Interviewer: Which surface of the target does this minibinder cover? The target is a CIA30 family protein from Bacteroidota.

Target sequence: MQLIEFNSGKKDGEWEVVNDVVMGGRSNGRFSISPDRFAVFSGEVSLENNGGFSLVRCRFDPIAIGDYQQVSIRLRGDGKRYQFRVKSDHEDKHAYIHYFPTDGNWETVHLRLADLYPTYKGKKLEMPNFPGKMLAEVGFLIGNGRAESFCLKLEEVVLK

Starting binder: DDEDFEELLEMAETEEEKKLAKKLYKIYKKYKKENPGKSKKKIKEVYDLMSDVYFENLESYLN

Designer: It covers a hydrophobic patch made of the target's Val22, Met23 and Phe53, flanked by arginines and by loops, one running from Tyr120 to Lys123. The binder's third helix supplies most contacts. All structures and outcomes here are computed predictions, and none has been confirmed by experiment.

Interviewer: The starting design is our first incumbent, the best so far. What comes of Glu7 to Arg with Leu24 to Val?

Designer: Predicted binding is reduced. Glu7 forms a salt bridge with the target's Lys93 and a hydrogen bond to its Tyr120, and arginine keeps neither. Valine gives up Leu24's faint contact with target Met23. Either mutation could be responsible.

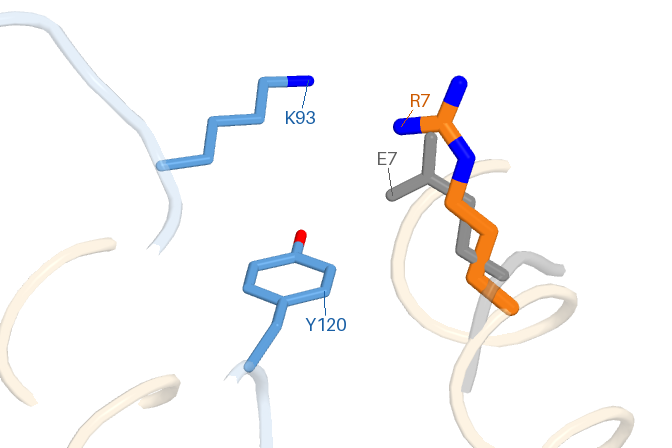
Glu7 to Arg near target Lys93 and Tyr120, with the old side chain gray, the new one orange and target residues blue. Each close-up shows one of several predicted models, with close polar atoms joined by dashes; some don't hold up in repeat predictions, and the text doesn't count them.

Interviewer: And Val46 to Tyr, in the third helix?

Designer: It is predicted to weaken binding. Valine sits against the target's Val22, Met23 and Phe53. Tyrosine reaches target Asp20 and the Asn50 backbone but leaves Val22, while the binder's Ile27 and Tyr31 lose contacts. The ring is probably too bulky here.

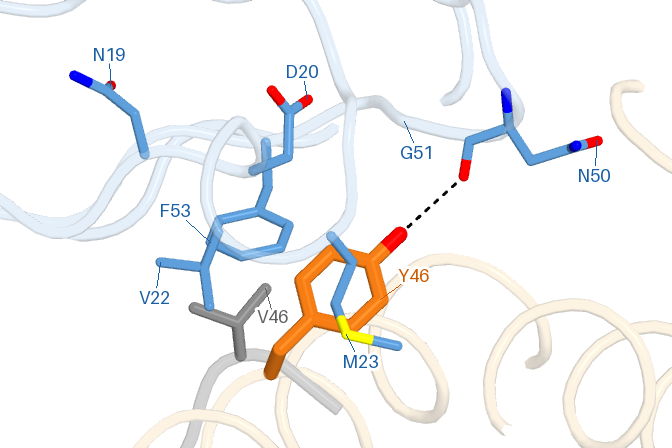
Val46 to Tyr among target Asp20, Val22, Met23, Asn50 and Phe53.

Interviewer: How does Lys41 to Gly fare with Phe55 to Lys?

Designer: Predicted binding is sharply reduced. Glycine removes a salt bridge to the target's Glu91 and may loosen the helix. Lys55 still touches target Gly122, as phenylalanine does, but brings positive charge near target Lys123. Their effects cannot be separated.

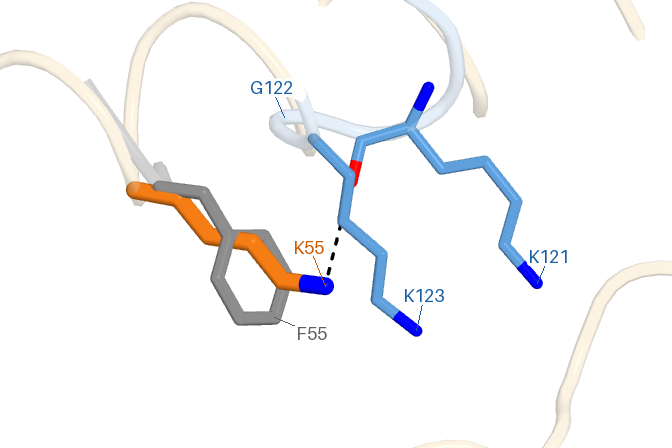
Phe55 to Lys beside target Lys121, Gly122 and Lys123.

Interviewer: What about Ile43 to Leu?

Designer: Predicted binding is improved, and this becomes the incumbent. Isoleucine touches the target's Val22, whereas leucine reaches Met23 as well. Branching farther from the backbone seems to fit the patch better. The gain comes even though binder Glu7 loses its salt bridge to target Lys93.

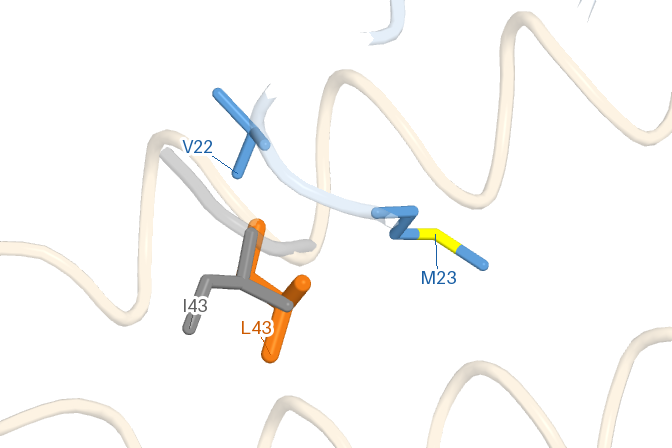
Ile43 to Leu beside target Val22 and Met23.

Interviewer: With Leu43 in place, what do Met11 to Tyr and Glu45 to Gln do?

Designer: Together they are predicted to weaken binding. Tyrosine keeps methionine's contacts with the target's Tyr120 and Lys123, adding Lys121 and Leu125. Glutamine trades the salt bridge to target Arg57 for a hydrogen bond and leaves Val18. The lost charge may matter, though this trial doesn't isolate it.

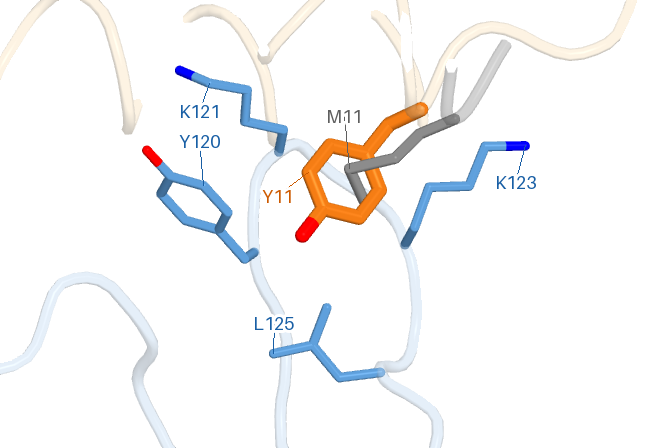
Met11 to Tyr near target Tyr120, Lys121, Lys123 and Leu125.

Interviewer: How about Ser60 to Leu, in the binder's tail?

Designer: That reduces predicted binding. Serine hydrogen-bonds to the backbone of target Gly145. Leucine gains contact with target Leu47 but cannot make that bond, and binder Asn57 loses its hold on target Gly143 through Gly145. A small polar residue apparently keeps the tail seated.

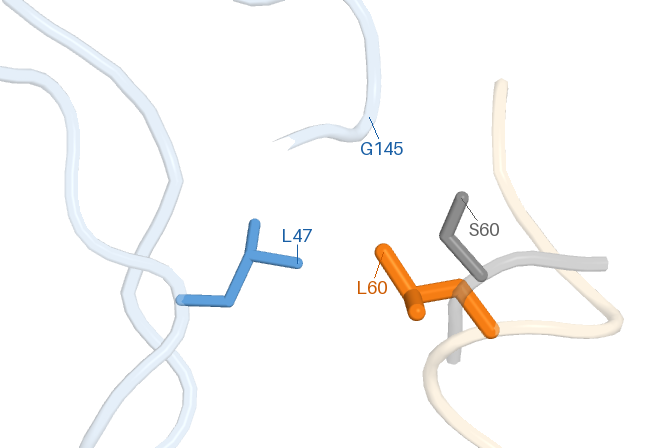
Ser60 to Leu near target Leu47 and Gly145.

Interviewer: What follows from Leu49 to Trp with Met50 to Arg?

Designer: Predicted binding is greatly reduced. Leu49 rests against the target's Phe53 and Leu55, and Met50 against its Gly51 and Phe53. The variant has no reliable placement, so its contacts are unknown. Extra bulk and a charge could each disturb this hydrophobic center.

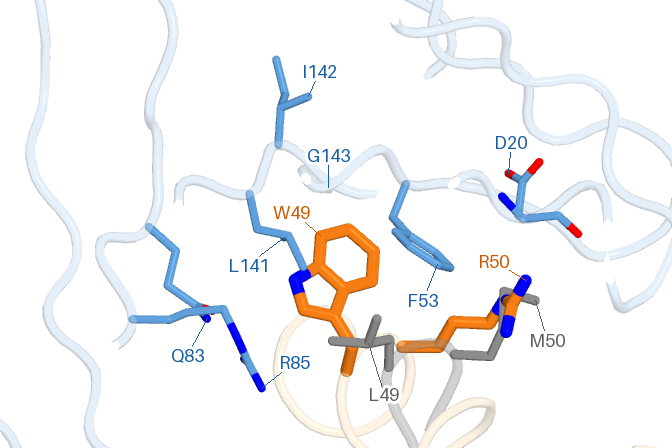
Leu49 to Trp and Met50 to Arg, laid onto the earlier pose near target Phe53, Arg85 and Leu141.

Interviewer: And Glu45 to Phe alone?

Designer: The mutation is predicted to weaken binding. The ring lies against the target's Val18, Leu55 and Arg57, but glutamate's salt bridge to Arg57 is gone. As with glutamine, a neutral side chain seems a poor exchange beside that arginine.

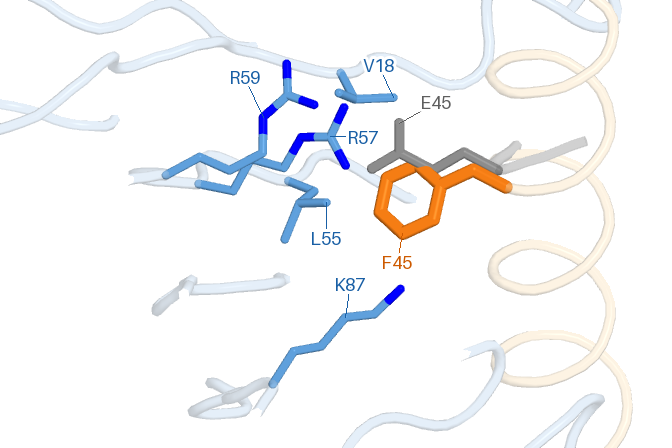
Glu45 to Phe near target Val18, Leu55, Arg57 and Arg59.

Interviewer: Suppose Phe55 to Lys is paired with Tyr61 to Ser?

Designer: The pair is predicted to weaken binding severely. Lys55 keeps touching target Gly122, but serine drops Tyr61's hydrogen bond to the target's Gly51 backbone, and binder Ser60 loses its own to target Gly145. Both Lys55 variants fare badly, which casts suspicion on it, although each carries another mutation.

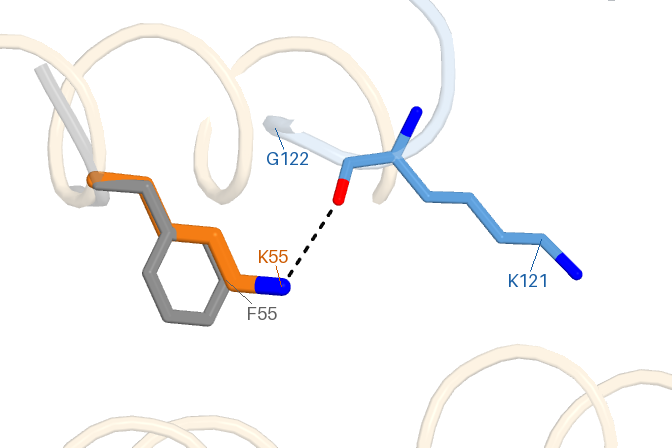
Phe55 to Lys beside target Lys121 and Gly122.

Interviewer: What does Tyr31 to Leu do in the second helix?

Designer: Predicted binding is reduced. Tyrosine spans the target's Met23 and Gly24, while leucine reaches only Met23. The longer, flat side chain probably covers this edge of the patch better.

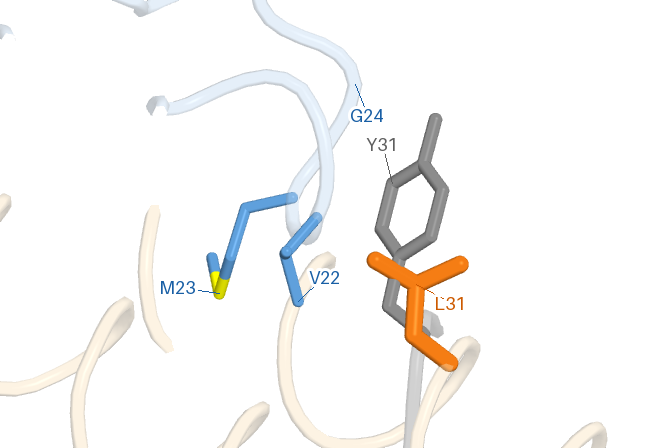
Tyr31 to Leu near target Val22, Met23 and Gly24.

Interviewer: And Tyr31 to Arg with Glu45 to Asp?

Designer: Here predicted binding is drastically reduced, and the binder's position becomes uncertain. Arginine replaces the ring covering target Met23 and Gly24, and aspartate keeps the charge but may be too short to reach target Arg57. Both explanations are conjecture.

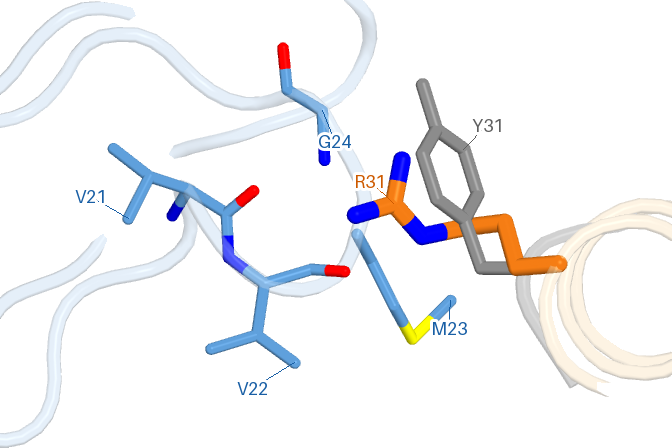
Tyr31 to Arg, laid onto the earlier pose near target Val22, Met23 and Gly24.

Interviewer: What happens with Ser51 to Gln and Asn57 to His?

Designer: They are predicted to weaken binding. Glutamine touches target Lys121, as serine does. Histidine keeps asparagine's hydrogen bond to the target's Gly143 backbone but shifts the Gly145 bond to Asn144. Binder Asp48 also loses its salt bridge to target Lys121. These modest changes offer no clear cause.

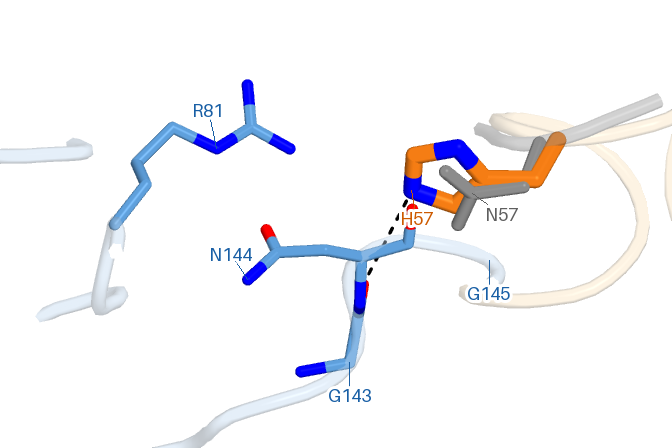
Asn57 to His near target Arg81, Gly143, Asn144 and Gly145.

Interviewer: How does Met11 to Glu fare?

Designer: Predicted binding is essentially unchanged, so the incumbent stays. Methionine's packing against the target's Tyr120 and Lys123 gives way to a backbone hydrogen bond with Lys123. That packing appears replaceable.

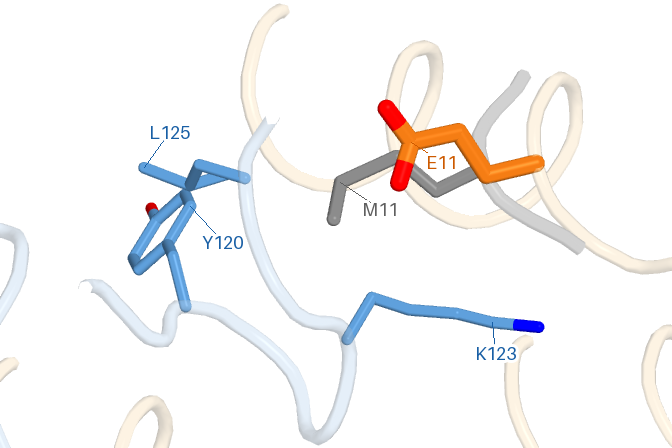
Met11 to Glu near target Tyr120, Lys123 and Leu125.

Interviewer: And Tyr47 to Arg?

Designer: It leaves predicted binding about the same and is not kept. Tyrosine's contact with target Met23 disappears, and arginine sits near the like-charged target Lys121. New bonds to that lysine from the binder's Asp4 and Glu7 may compensate.

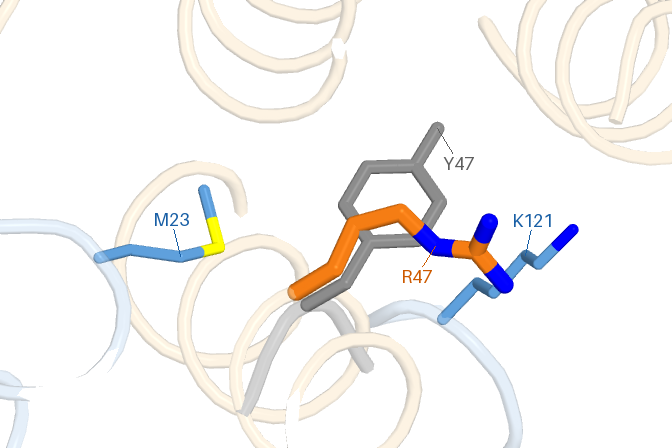
Tyr47 to Arg near target Met23 and Lys121.

Interviewer: What about Leu49 to Ala?

Designer: Predicted binding is roughly unchanged, and Leu49 stays. Alanine still touches the target's Phe53 but no longer its Leu55. Even this central position seems not to need leucine's full size.

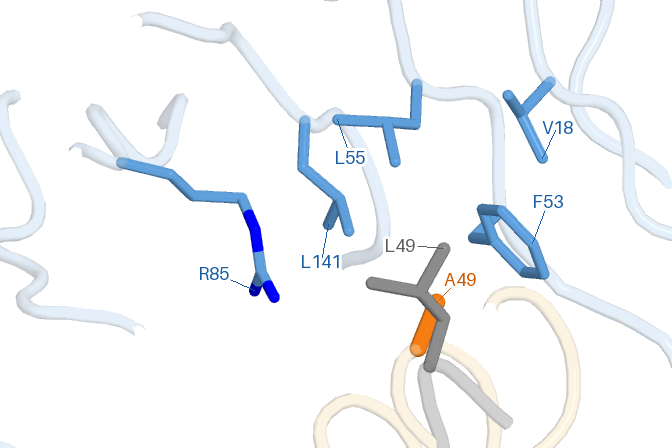
Leu49 to Ala near target Val18, Phe53 and Leu55.

Interviewer: Does Asp48 to Arg make a difference?

Designer: Predicted binding holds about level, so the incumbent stands. The salt bridge to target Lys121 goes, and arginine lies against the target's Tyr120 and like-charged Lys93. The binder's Glu3 and Glu7 now pair with Lys93, perhaps offsetting the reversed charge.

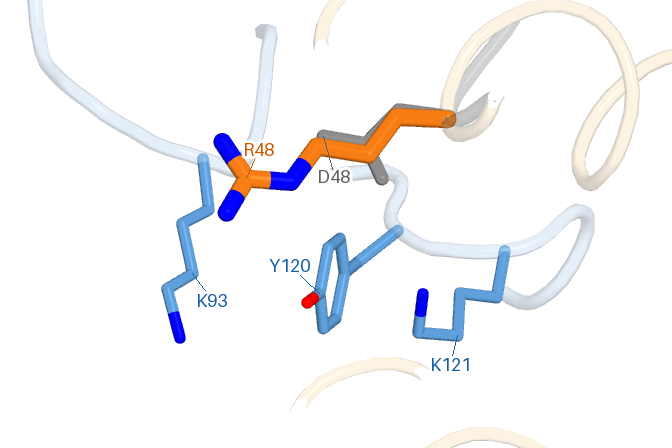
Asp48 to Arg near target Lys93, Tyr120 and Lys121.

Interviewer: What comes of Asp52 to Ser with Asn57 to Ile?

Designer: Predicted binding is strongly reduced, with no dependable model of the complex. Asp52 pairs with the target's Arg85 and hydrogen-bonds to its Gly122 backbone, while Asn57 bonds to the backbone of target Gly143 and Gly145. Serine lacks the charge and isoleucine the polar group, so either could contribute.

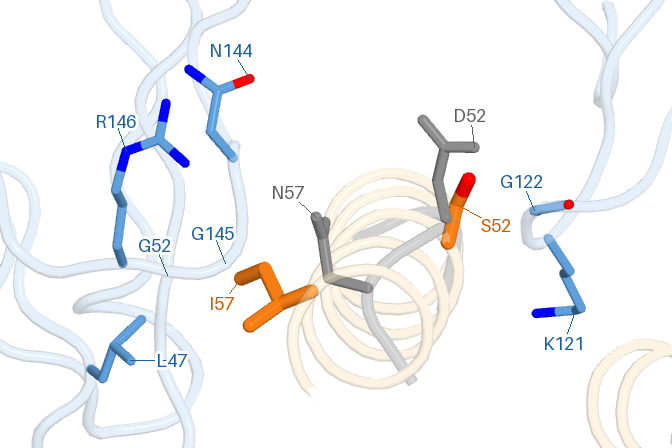
Asp52 to Ser and Asn57 to Ile, laid onto the earlier pose near target Gly122, Asn144 and Gly145.

Interviewer: And Leu8 to Trp with Ala12 to Trp?

Designer: These are predicted to strengthen binding, giving a new incumbent. Trp8 keeps leucine's contact with target Lys121 and adds a hydrogen bond to its backbone. Ala12 makes no lasting contact, whereas Trp12 lies against target Gly122 and Lys123. Broad rings plausibly suit the exposed backbone and lysine stems, though neither mutation can be credited alone.

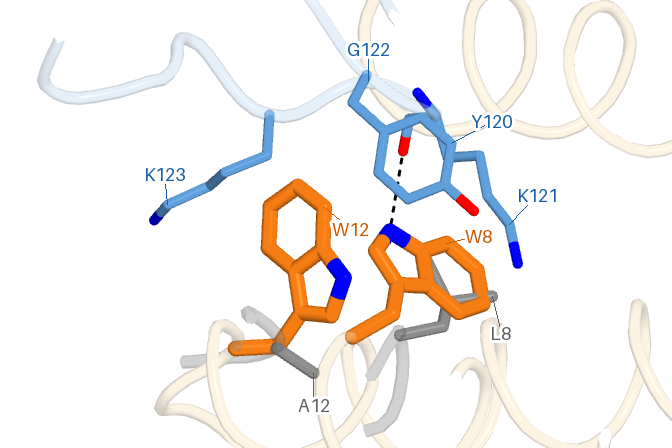
Leu8 to Trp and Ala12 to Trp along target Tyr120 through Lys123.

Interviewer: Which design is best overall?

Designer: The one carrying Ile43 to Leu, Leu8 to Trp and Ala12 to Trp. Its predicted binding is greatly improved over the start, and its interface is modelled with confidence.

Final binder: DDEDFEEWLEMWETEEEKKLAKKLYKIYKKYKKENPGKSKKKLKEVYDLMSDVYFENLESYLN

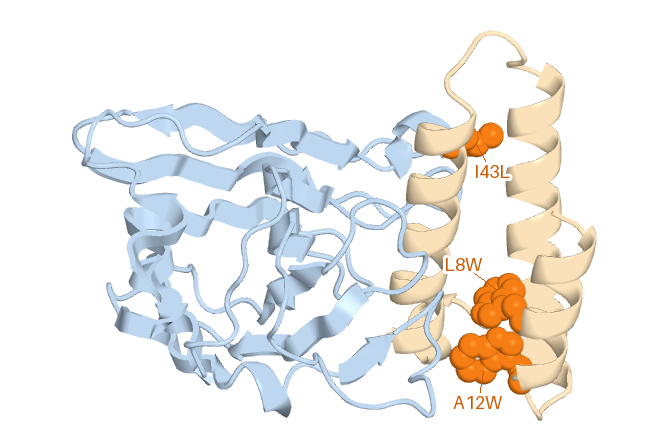
The final complex, with the target pale blue, the binder pale orange and the side chains that differ from the start as orange spheres.

Interviewer: So what does this target want from a binder?

Designer: The predictions favor hydrophobic cover for the target's Val22, Met23 and Phe53, from the binder's Leu43, compact Val46, Met50 and aromatic Tyr31. They favor the tryptophan pair at binder positions 8 and 12 along the target's Lys121 to Lys123, glutamate at 45 facing target Arg57, and small, polar Ser60 against target Gly145. Binder Asp52, Phe55 and Asn57 look worth keeping, though that evidence comes from paired mutations. Binder positions 11, 47, 48 and 49 each tolerate a very different residue. The predictions argue against bulk at 46 or 60, a neutral residue at 45 and, less certainly, positive charge at 50 or 55.